# Mutating a minibinder against a protein-tyrosine-phosphatase

The target is a protein-tyrosine-phosphatase.

Target sequence: MKVLVVCMGNICRSPTGEAILRTKAENKGLLVEVESAGTIDYHHGEKPDSRAMQAAKARGYSFAGKRARGVTQEDFYYFDRILAADRQNLADLQAMCLRSISTNWGYF

Starting binder: QKKKLQIVPLGAFFYGEEDFFENLDEEEEKAMDAFVIFILTPETEENIKSFANIILKFKKKGNKRLENLLKKALFEMTGIELN

Backbone model:
Amino acid sequence: MKVLVVCMGNICRSPTGEAILRTKAENKGLLVEVESAGTIDYHHGEKPDSRAMQAAKARGYSFAGKRARGVTQEDFYYFDRILAADRQNLADLQAMCLRSISTNWGYF
Amino acid sequence: QKKKLQIVPLGAFFYGEEDFFENLDEEEEKAMDAFVIFILTPETEENIKSFANIILKFKKKGNKRLENLLKKALFEMTGIELN
């Protein structure tokens, strides 16, 4: 199972979701890949928000050197599930996914 | 066989209304664990049934907030409505 967690900037909500999912999956012995990304690329290469990291670390979750990135077209082909943080993120992802599918249909 | 990409709006459970899960009580932790197992495992009849049984446990306890949260997750993933 390959899962991508998505919020807008990839510095707060989605890195926290990634850390939680990875840790709980490991504790349950589930063989999963978990990543996170943003619907915008403004924060590319930045560490997660320090308050978000501190709060999650206090609960025992690790960010494992996470750096922010934008969602890519390749993500729609690699992941089995993409988890949107809110309905705006969902709408943005659906629009981005439709563009990717339209481009690929030309190869028939 | 064909893989289907699922894009689902399930972030509310991880982020709450304020985008952070700083203080989960014991029941919220149980609901989080059930949700995580469900979204990280294949959508099989066995896994759906296991998740639905956990939702029904919250219903029996009278925890409407967590019952409804998990019911929403089930519907967004599968289209199944529990009553």

None of these binders has been made or tested; all structures and binding effects are predictions.

## Pro9Val, Tyr15Ile, Leu24Lys

Problem: How do the loop mutations Pro9Val, Tyr15Ile and Leu24Lys affect the starting binder, our parent sequence?

Solution: Predicted binding is essentially unchanged. Lacking tyrosine's hydroxyl, Ile15 loses hydrogen bonding to the backbone of target Arg13 and Ser14. Val9 keeps target Leu90 and adds Asp86 and Arg87, perhaps compensating. The parent stays.

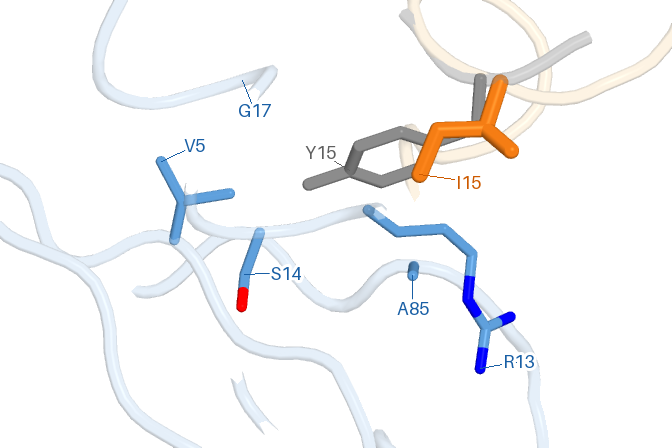
Tyr15Ile near target Arg13, Ser14 and Ala85, with the old side chain gray, the new one orange and target residues blue. Dashes in these pictures mark polar contacts in a single prediction; the description keeps to bonds found in a majority of the models.

## Glu22Val, Leu40Met

Problem: What follows from Glu22Val in a loop and Leu40Met in the first helix?

Solution: The pair is predicted to be harmless, but is not adopted. Leu40 rests against target Val3, Ala25, Leu30 and Val32. Flexible, nonpolar Met40 keeps Val3 and Val32 and reaches Met1 and Leu21, apparently suiting the same hydrophobic patch. Val22 trades contact with target Ala55 for a backbone hydrogen bond to Arg59.

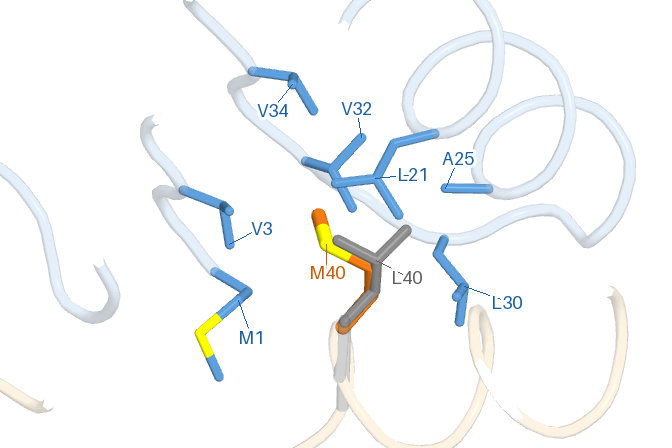
Leu40Met among target Met1, Val3, Leu21, Ala25, Leu30 and Val32.

## Lys3Glu, Phe14Met

Problem: Do the loop mutations Lys3Glu and Phe14Met matter?

Solution: They are predicted to make little difference, and the parent stands. Position 3 has no lasting contact with either charge. Met14 loses the ring's contacts with target Ile20 and Leu21, suggesting that these are dispensable here.

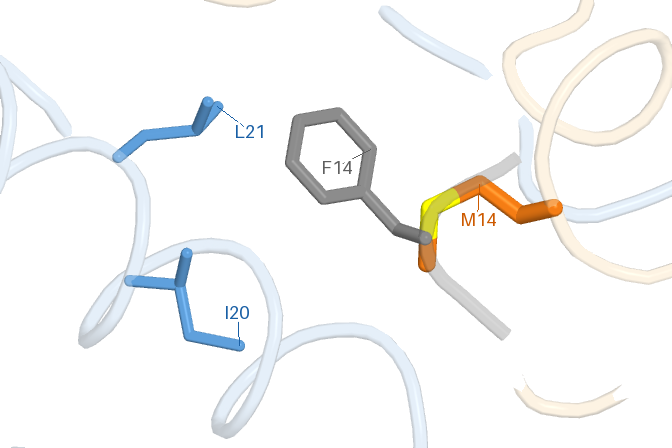
Phe14Met beside target Ile20 and Leu21.

## Tyr15Phe, Met32Arg

Problem: How does the binder fare with Tyr15Phe in a loop and Met32Arg in the first helix?

Solution: It is an equally good predicted binder, so the parent remains. Phe15 loses tyrosine's hydrogen bonding and packing, while Arg32 puts a positive charge beside target Lys24. A new salt bridge from binder Glu43 to target Arg81 may offset these drawbacks.

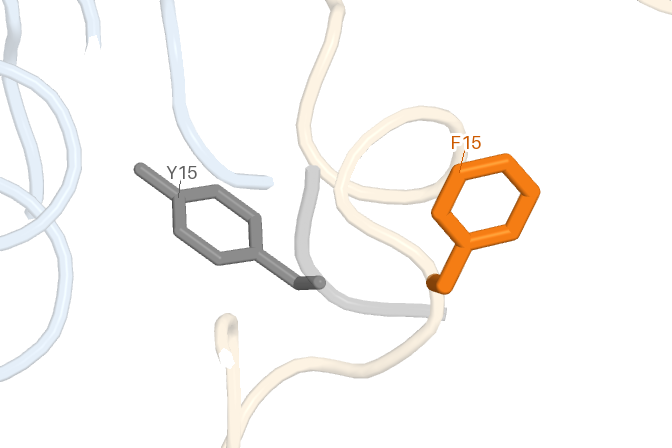
Tyr15Phe, with the old binder overlaid on the new pose and no target residue near enough to draw.

## Leu5Glu, Ile7Asn

Problem: What happens with Leu5Glu, just before the binder's strand, and Ile7Asn within it?

Solution: The pair is expected to reduce affinity and is dropped. Leu5 and Ile7 both touch target Phe76 and Ile82, and Ile7 also reaches Leu90, Leu93 and Cys97. Their polar replacements hold none of this, probably because the surface is so hydrophobic. The binder moves, and its Gln6 loses hydrogen bonds to target Asp80 and Arg81.

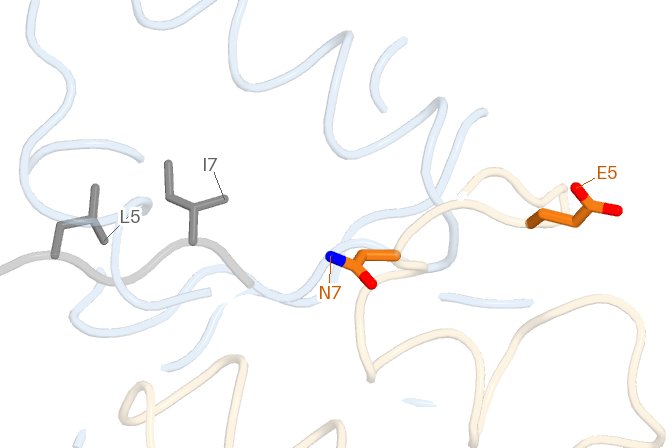
Ile7Asn and Leu5Glu, with the old binder overlaid on the new pose and no target residue within drawing range.

## Asp19Glu, Glu29Ala

Problem: What is the effect of Asp19Glu in a loop and Glu29Ala in the first helix?

Solution: Predicted binding holds level, and the parent is kept. Position 19 stays clear of the target. Ala29 cannot form glutamate's salt bridge to target Lys24, and binder Asp33 loses its bridge there too, so these charge pairs seem to contribute little.

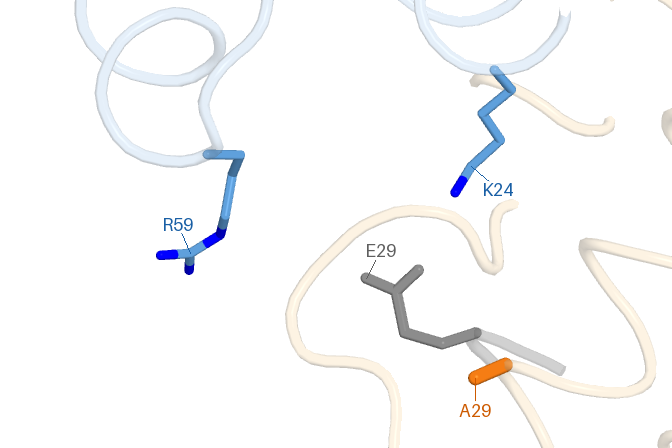
Glu29Ala near target Lys24 and Arg59.

## Leu10Glu, Tyr15Trp, Asp19Val

Problem: How do the loop mutations Leu10Glu, Tyr15Trp and Asp19Val compare with the parent?

Solution: Together they are predicted to be harmless, though they are not retained. Binder residues 10 and 11 lose their backbone hydrogen bonds to target Ala84, Trp15 finds no stable partner, and position 19 remains unengaged. The contacts do not explain why these losses are tolerated.

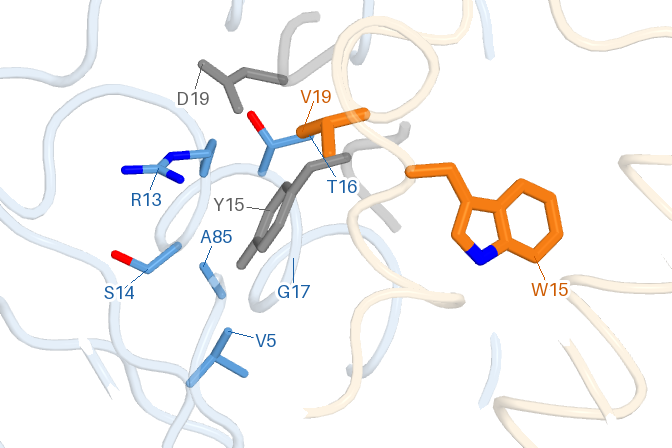
Tyr15Trp and Asp19Val, with target Arg13, Ser14, Thr16 and Ala85.

## Phe21Ile, Glu43Leu

Problem: What do the loop mutations Phe21Ile and Glu43Leu do?

Solution: They are expected to enhance affinity, and this variant becomes the parent sequence. Phe21 offers only a backbone hydrogen bond to target Arg59, whereas Ile21 nestles among Ile20, Ala55, Ala56, Arg59 and Tyr61. Position 43 merely grazes target Arg81 either way. A better fit for the smaller, branched isoleucine is the likely explanation, although neither mutation is tried alone.

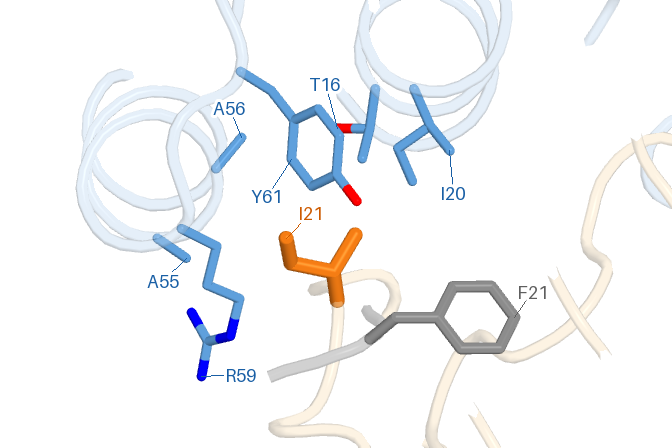
Phe21Ile among target Ile20, Ala55, Ala56, Arg59 and Tyr61.

## Asn23Lys, Val36Ala

Problem: What comes of Asn23Lys in a loop and Val36Ala in the first helix?

Solution: Predicted binding is about the same, so neither is carried forward. Lys23 gives up asparagine's hydrogen bond to target Arg59. The shorter Ala36 keeps target Lys24 but no longer reaches Leu21, apparently at little cost.

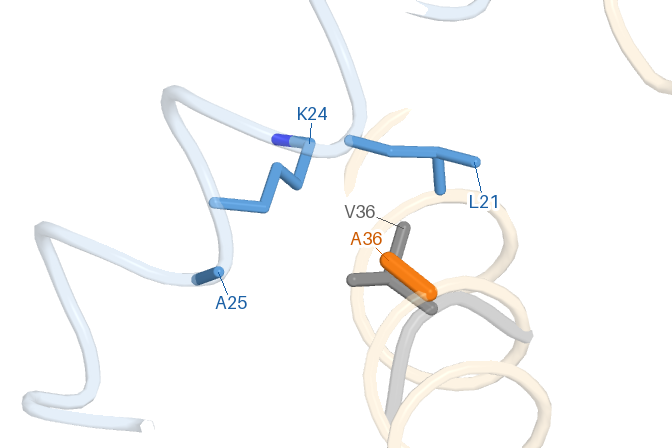
Val36Ala beside target Leu21, Lys24 and Ala25.

## Glu28Lys, Val36Ala, Ile39Val

Problem: How does the first helix respond to Glu28Lys, Val36Ala and Ile39Val?

Solution: This variant is a better predicted binder and becomes the parent sequence. Position 28 stays off the target, Ala36 again loses target Leu21, and Val39 preserves contact with Leu83 and the backbone hydrogen bond to Arg81. Binder Thr41 and Pro42 now meet target Leu30 and Met1, respectively. Smaller side chains may let the helix settle differently, but no single mutation can be credited.

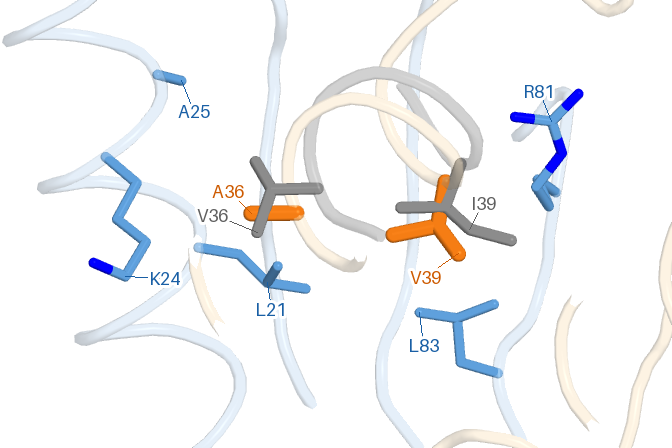
Ile39Val and Val36Ala near target Leu21, Lys24, Arg81 and Leu83.

## Tyr15Pro, Glu18Asp

Problem: What results from the loop mutations Tyr15Pro and Glu18Asp?

Solution: Predicted binding is reduced, and the parent stays. Here Tyr15 lies against target Cys12, Arg13 and Thr16 and hydrogen-bonds to Thr16; Pro15 simply touches Thr16 and Ile20. Position 18 is unengaged throughout. Since earlier parents tolerate losing this tyrosine, proline's backbone restriction may matter more than the lost contacts, though Asp18 could contribute.

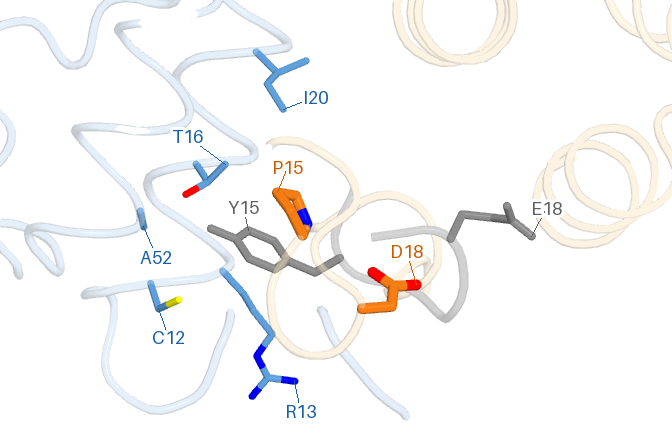
Tyr15Pro and Glu18Asp, with target Cys12, Arg13, Thr16 and Ile20.

## Ile7Thr, Phe14Ile, Glu22Ile

Problem: How does the binder take Ile7Thr in the strand, with the loop mutations Phe14Ile and Glu22Ile?

Solution: The combination is predicted to be harmful and is discarded. Smaller, more polar Thr7 loses isoleucine's packing with target Ile82, Leu90 and Leu93, and backbone bonds to Asp80 and Ala84 disappear nearby. Ile14 moves from target Gly17, Ile20 and Leu21 to Thr16, while Ile22 loses a salt bridge to Arg51. Earlier changes at 14 and 22 are tolerated, making Thr7 the main suspect.

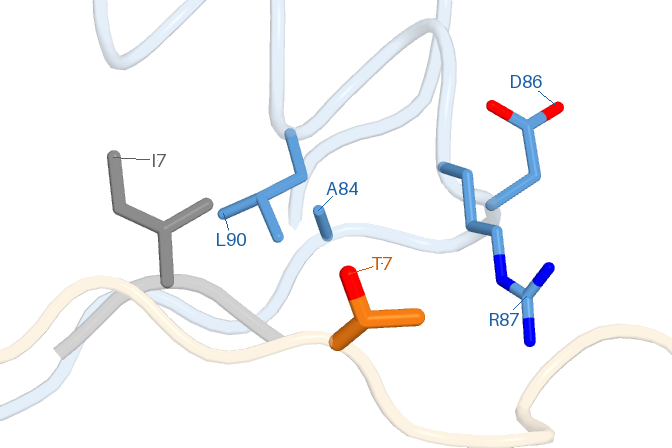
Ile7Thr near target Ala84, Asp86, Arg87 and Leu90, with the old binder overlaid on the new pose.

## Ile21Gln, Leu40Val, Met77Gln

Problem: What happens with Ile21Gln in a loop, Leu40Val in the first helix and Met77Gln in the third?

Solution: The variant is a far poorer predicted binder and is rejected. Polar Gln21 abandons target Ile20 and Ala55. Short Val40 keeps Val32 but loses Val3, Leu21, Ala25 and Leu30, and Gln77 only brushes Arg81, where methionine packs. The binder shifts position, plausibly because several nonpolar anchors weaken at once.

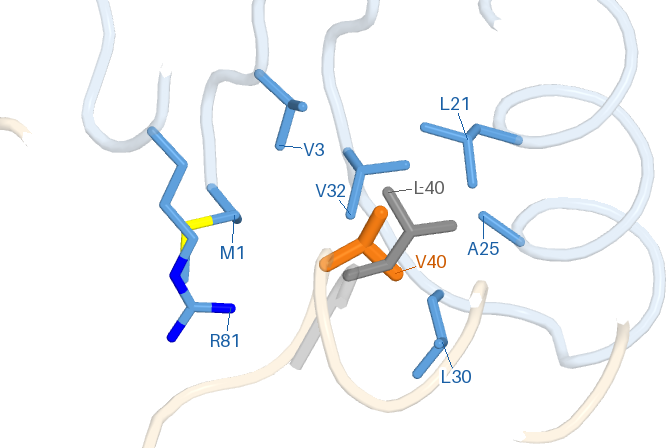
Leu40Val among target Val3, Leu21, Ala25, Leu30 and Val32.

## Gln6Pro, Ile7Leu, Val8Thr

Problem: What do Gln6Pro, Ile7Leu and Val8Thr do to the binder's strand?

Solution: They are expected to reduce affinity, leaving the parent in place. Gln6 and Val8 pair their backbones with target Asp80, Ile82 and Ala84. That pairing is lost, probably in part because proline has no amide hydrogen to donate. Gln6's hydrogen bond to target Arg81 also goes, and Leu7 keeps Ile82 but loses Leu90 and Leu93.

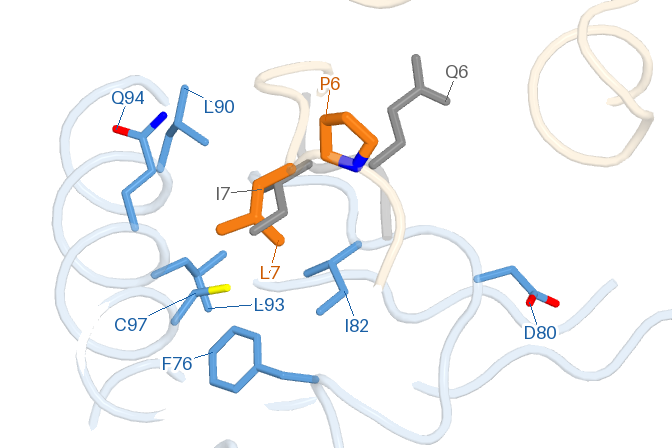
Ile7Leu and Gln6Pro near target Asp80, Ile82, Leu90 and Leu93.

## Gly16Ser, Glu18Pro

Problem: How do the loop mutations Gly16Ser and Glu18Pro affect binding?

Solution: They are predicted to be helpful, giving a new parent sequence. Neither position engages the target, before or after. Elsewhere, binder Pro9, Glu22 and Val39 gain contact with target Arg87, Ala55 and Leu21, respectively. Removing glycine and adding proline may stiffen the loop in a useful shape, though the contacts cannot establish this.

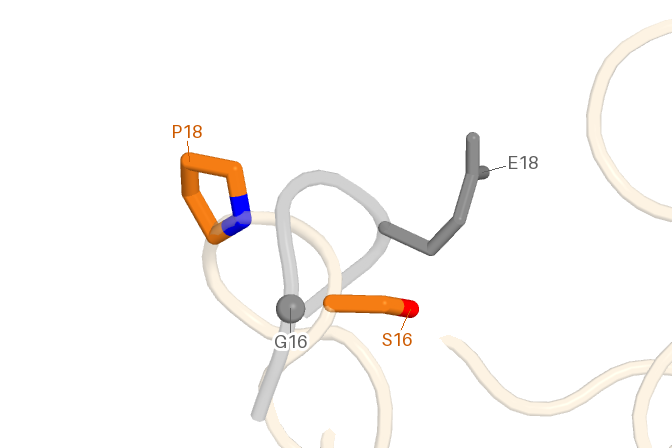
Gly16Ser and Glu18Pro, with no target residue close enough to draw.

## Glu17Leu, Asn23Lys, Asn47Thr

Problem: What follows from the loop mutations Glu17Leu and Asn23Lys, with Asn47Thr in the second helix?

Solution: This variant is inferior by the score and is set aside. Positions 17 and 47 stay off the target, and position 23 skims target Arg59 either way. Binder Glu22 loses target Ala55, but the contacts offer no clear explanation.

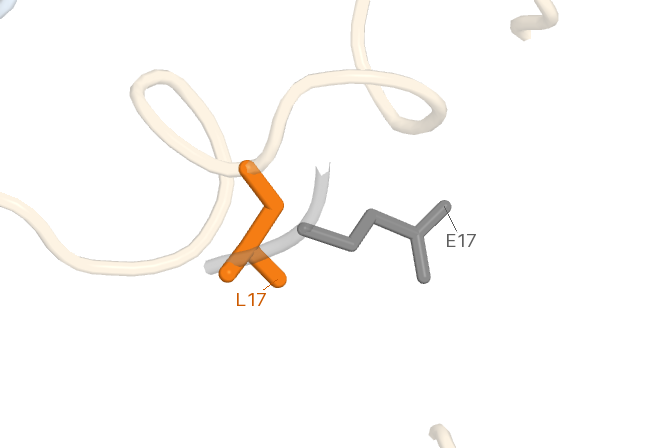
Glu17Leu, with no target residue in drawing range.

## Asn23Lys, Leu24Gly

Problem: How does the loop fare with Asn23Lys and Leu24Gly?

Solution: Predicted binding is reduced, so the parent is kept. Gly24 loses leucine's packing against target Arg59, Lys23 remains marginal there, and binder Glu22 again loses target Ala55. Glycine may loosen the loop. Lys23 could also contribute, since both variants carrying it on this parent fare worse, although an earlier parent tolerates it.

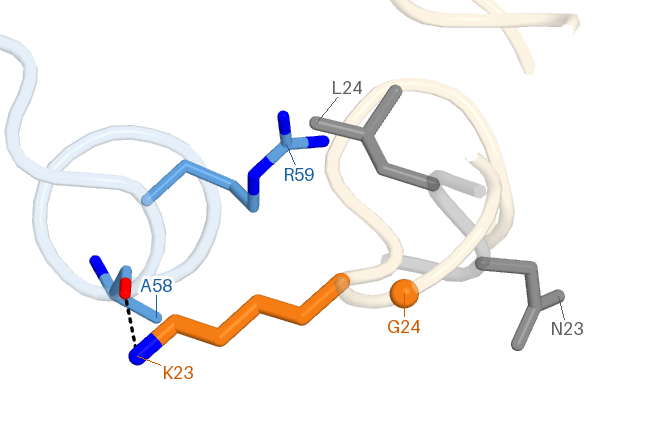
Asn23Lys and Leu24Gly near target Ala58 and Arg59, with the old binder overlaid on the new pose.

## What the target wants

The best design carries Gly16Ser, Glu18Pro, Phe21Ile, Glu28Lys, Val36Ala, Ile39Val and Glu43Leu. It is a far better predicted binder than the start, with a confidently modelled interface.

Final binder: QKKKLQIVPLGAFFYSEPDFIENLDEEKEKAMDAFAIFVLTPLTEENIKSFANIILKFKKKGNKRLENLLKKALFEMTGIELN

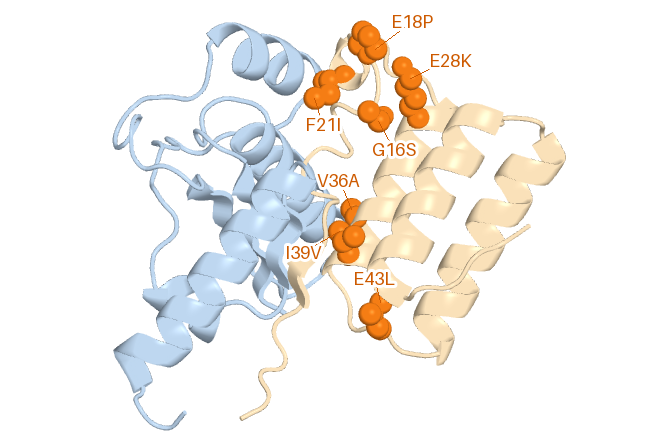
The final complex, with the target pale blue, the binder pale orange and side chains that differ from the start as orange spheres.

The predictions favor a binder strand whose residues 6 and 8 pair with the backbone of target Asp80, Ile82 and Ala84, with nonpolar Leu5 and Ile7 covering the surface around target Phe76, Ile82, Leu90 and Leu93. They also favor isoleucine at binder position 21, against target Ile20 and Ala55, and leucine or methionine at 40, against target Val3, Leu21 and Val32. Small side chains suit binder positions 36 and 39, and Ser16 with Pro18 suits the loop. The salt bridges to target Lys24 appear less important.

Judging from mutations made in combination, the predictions disfavor polar residues at binder positions 5, 7 and 21, proline at 6 or 15, glycine at 24, and a short side chain at 40.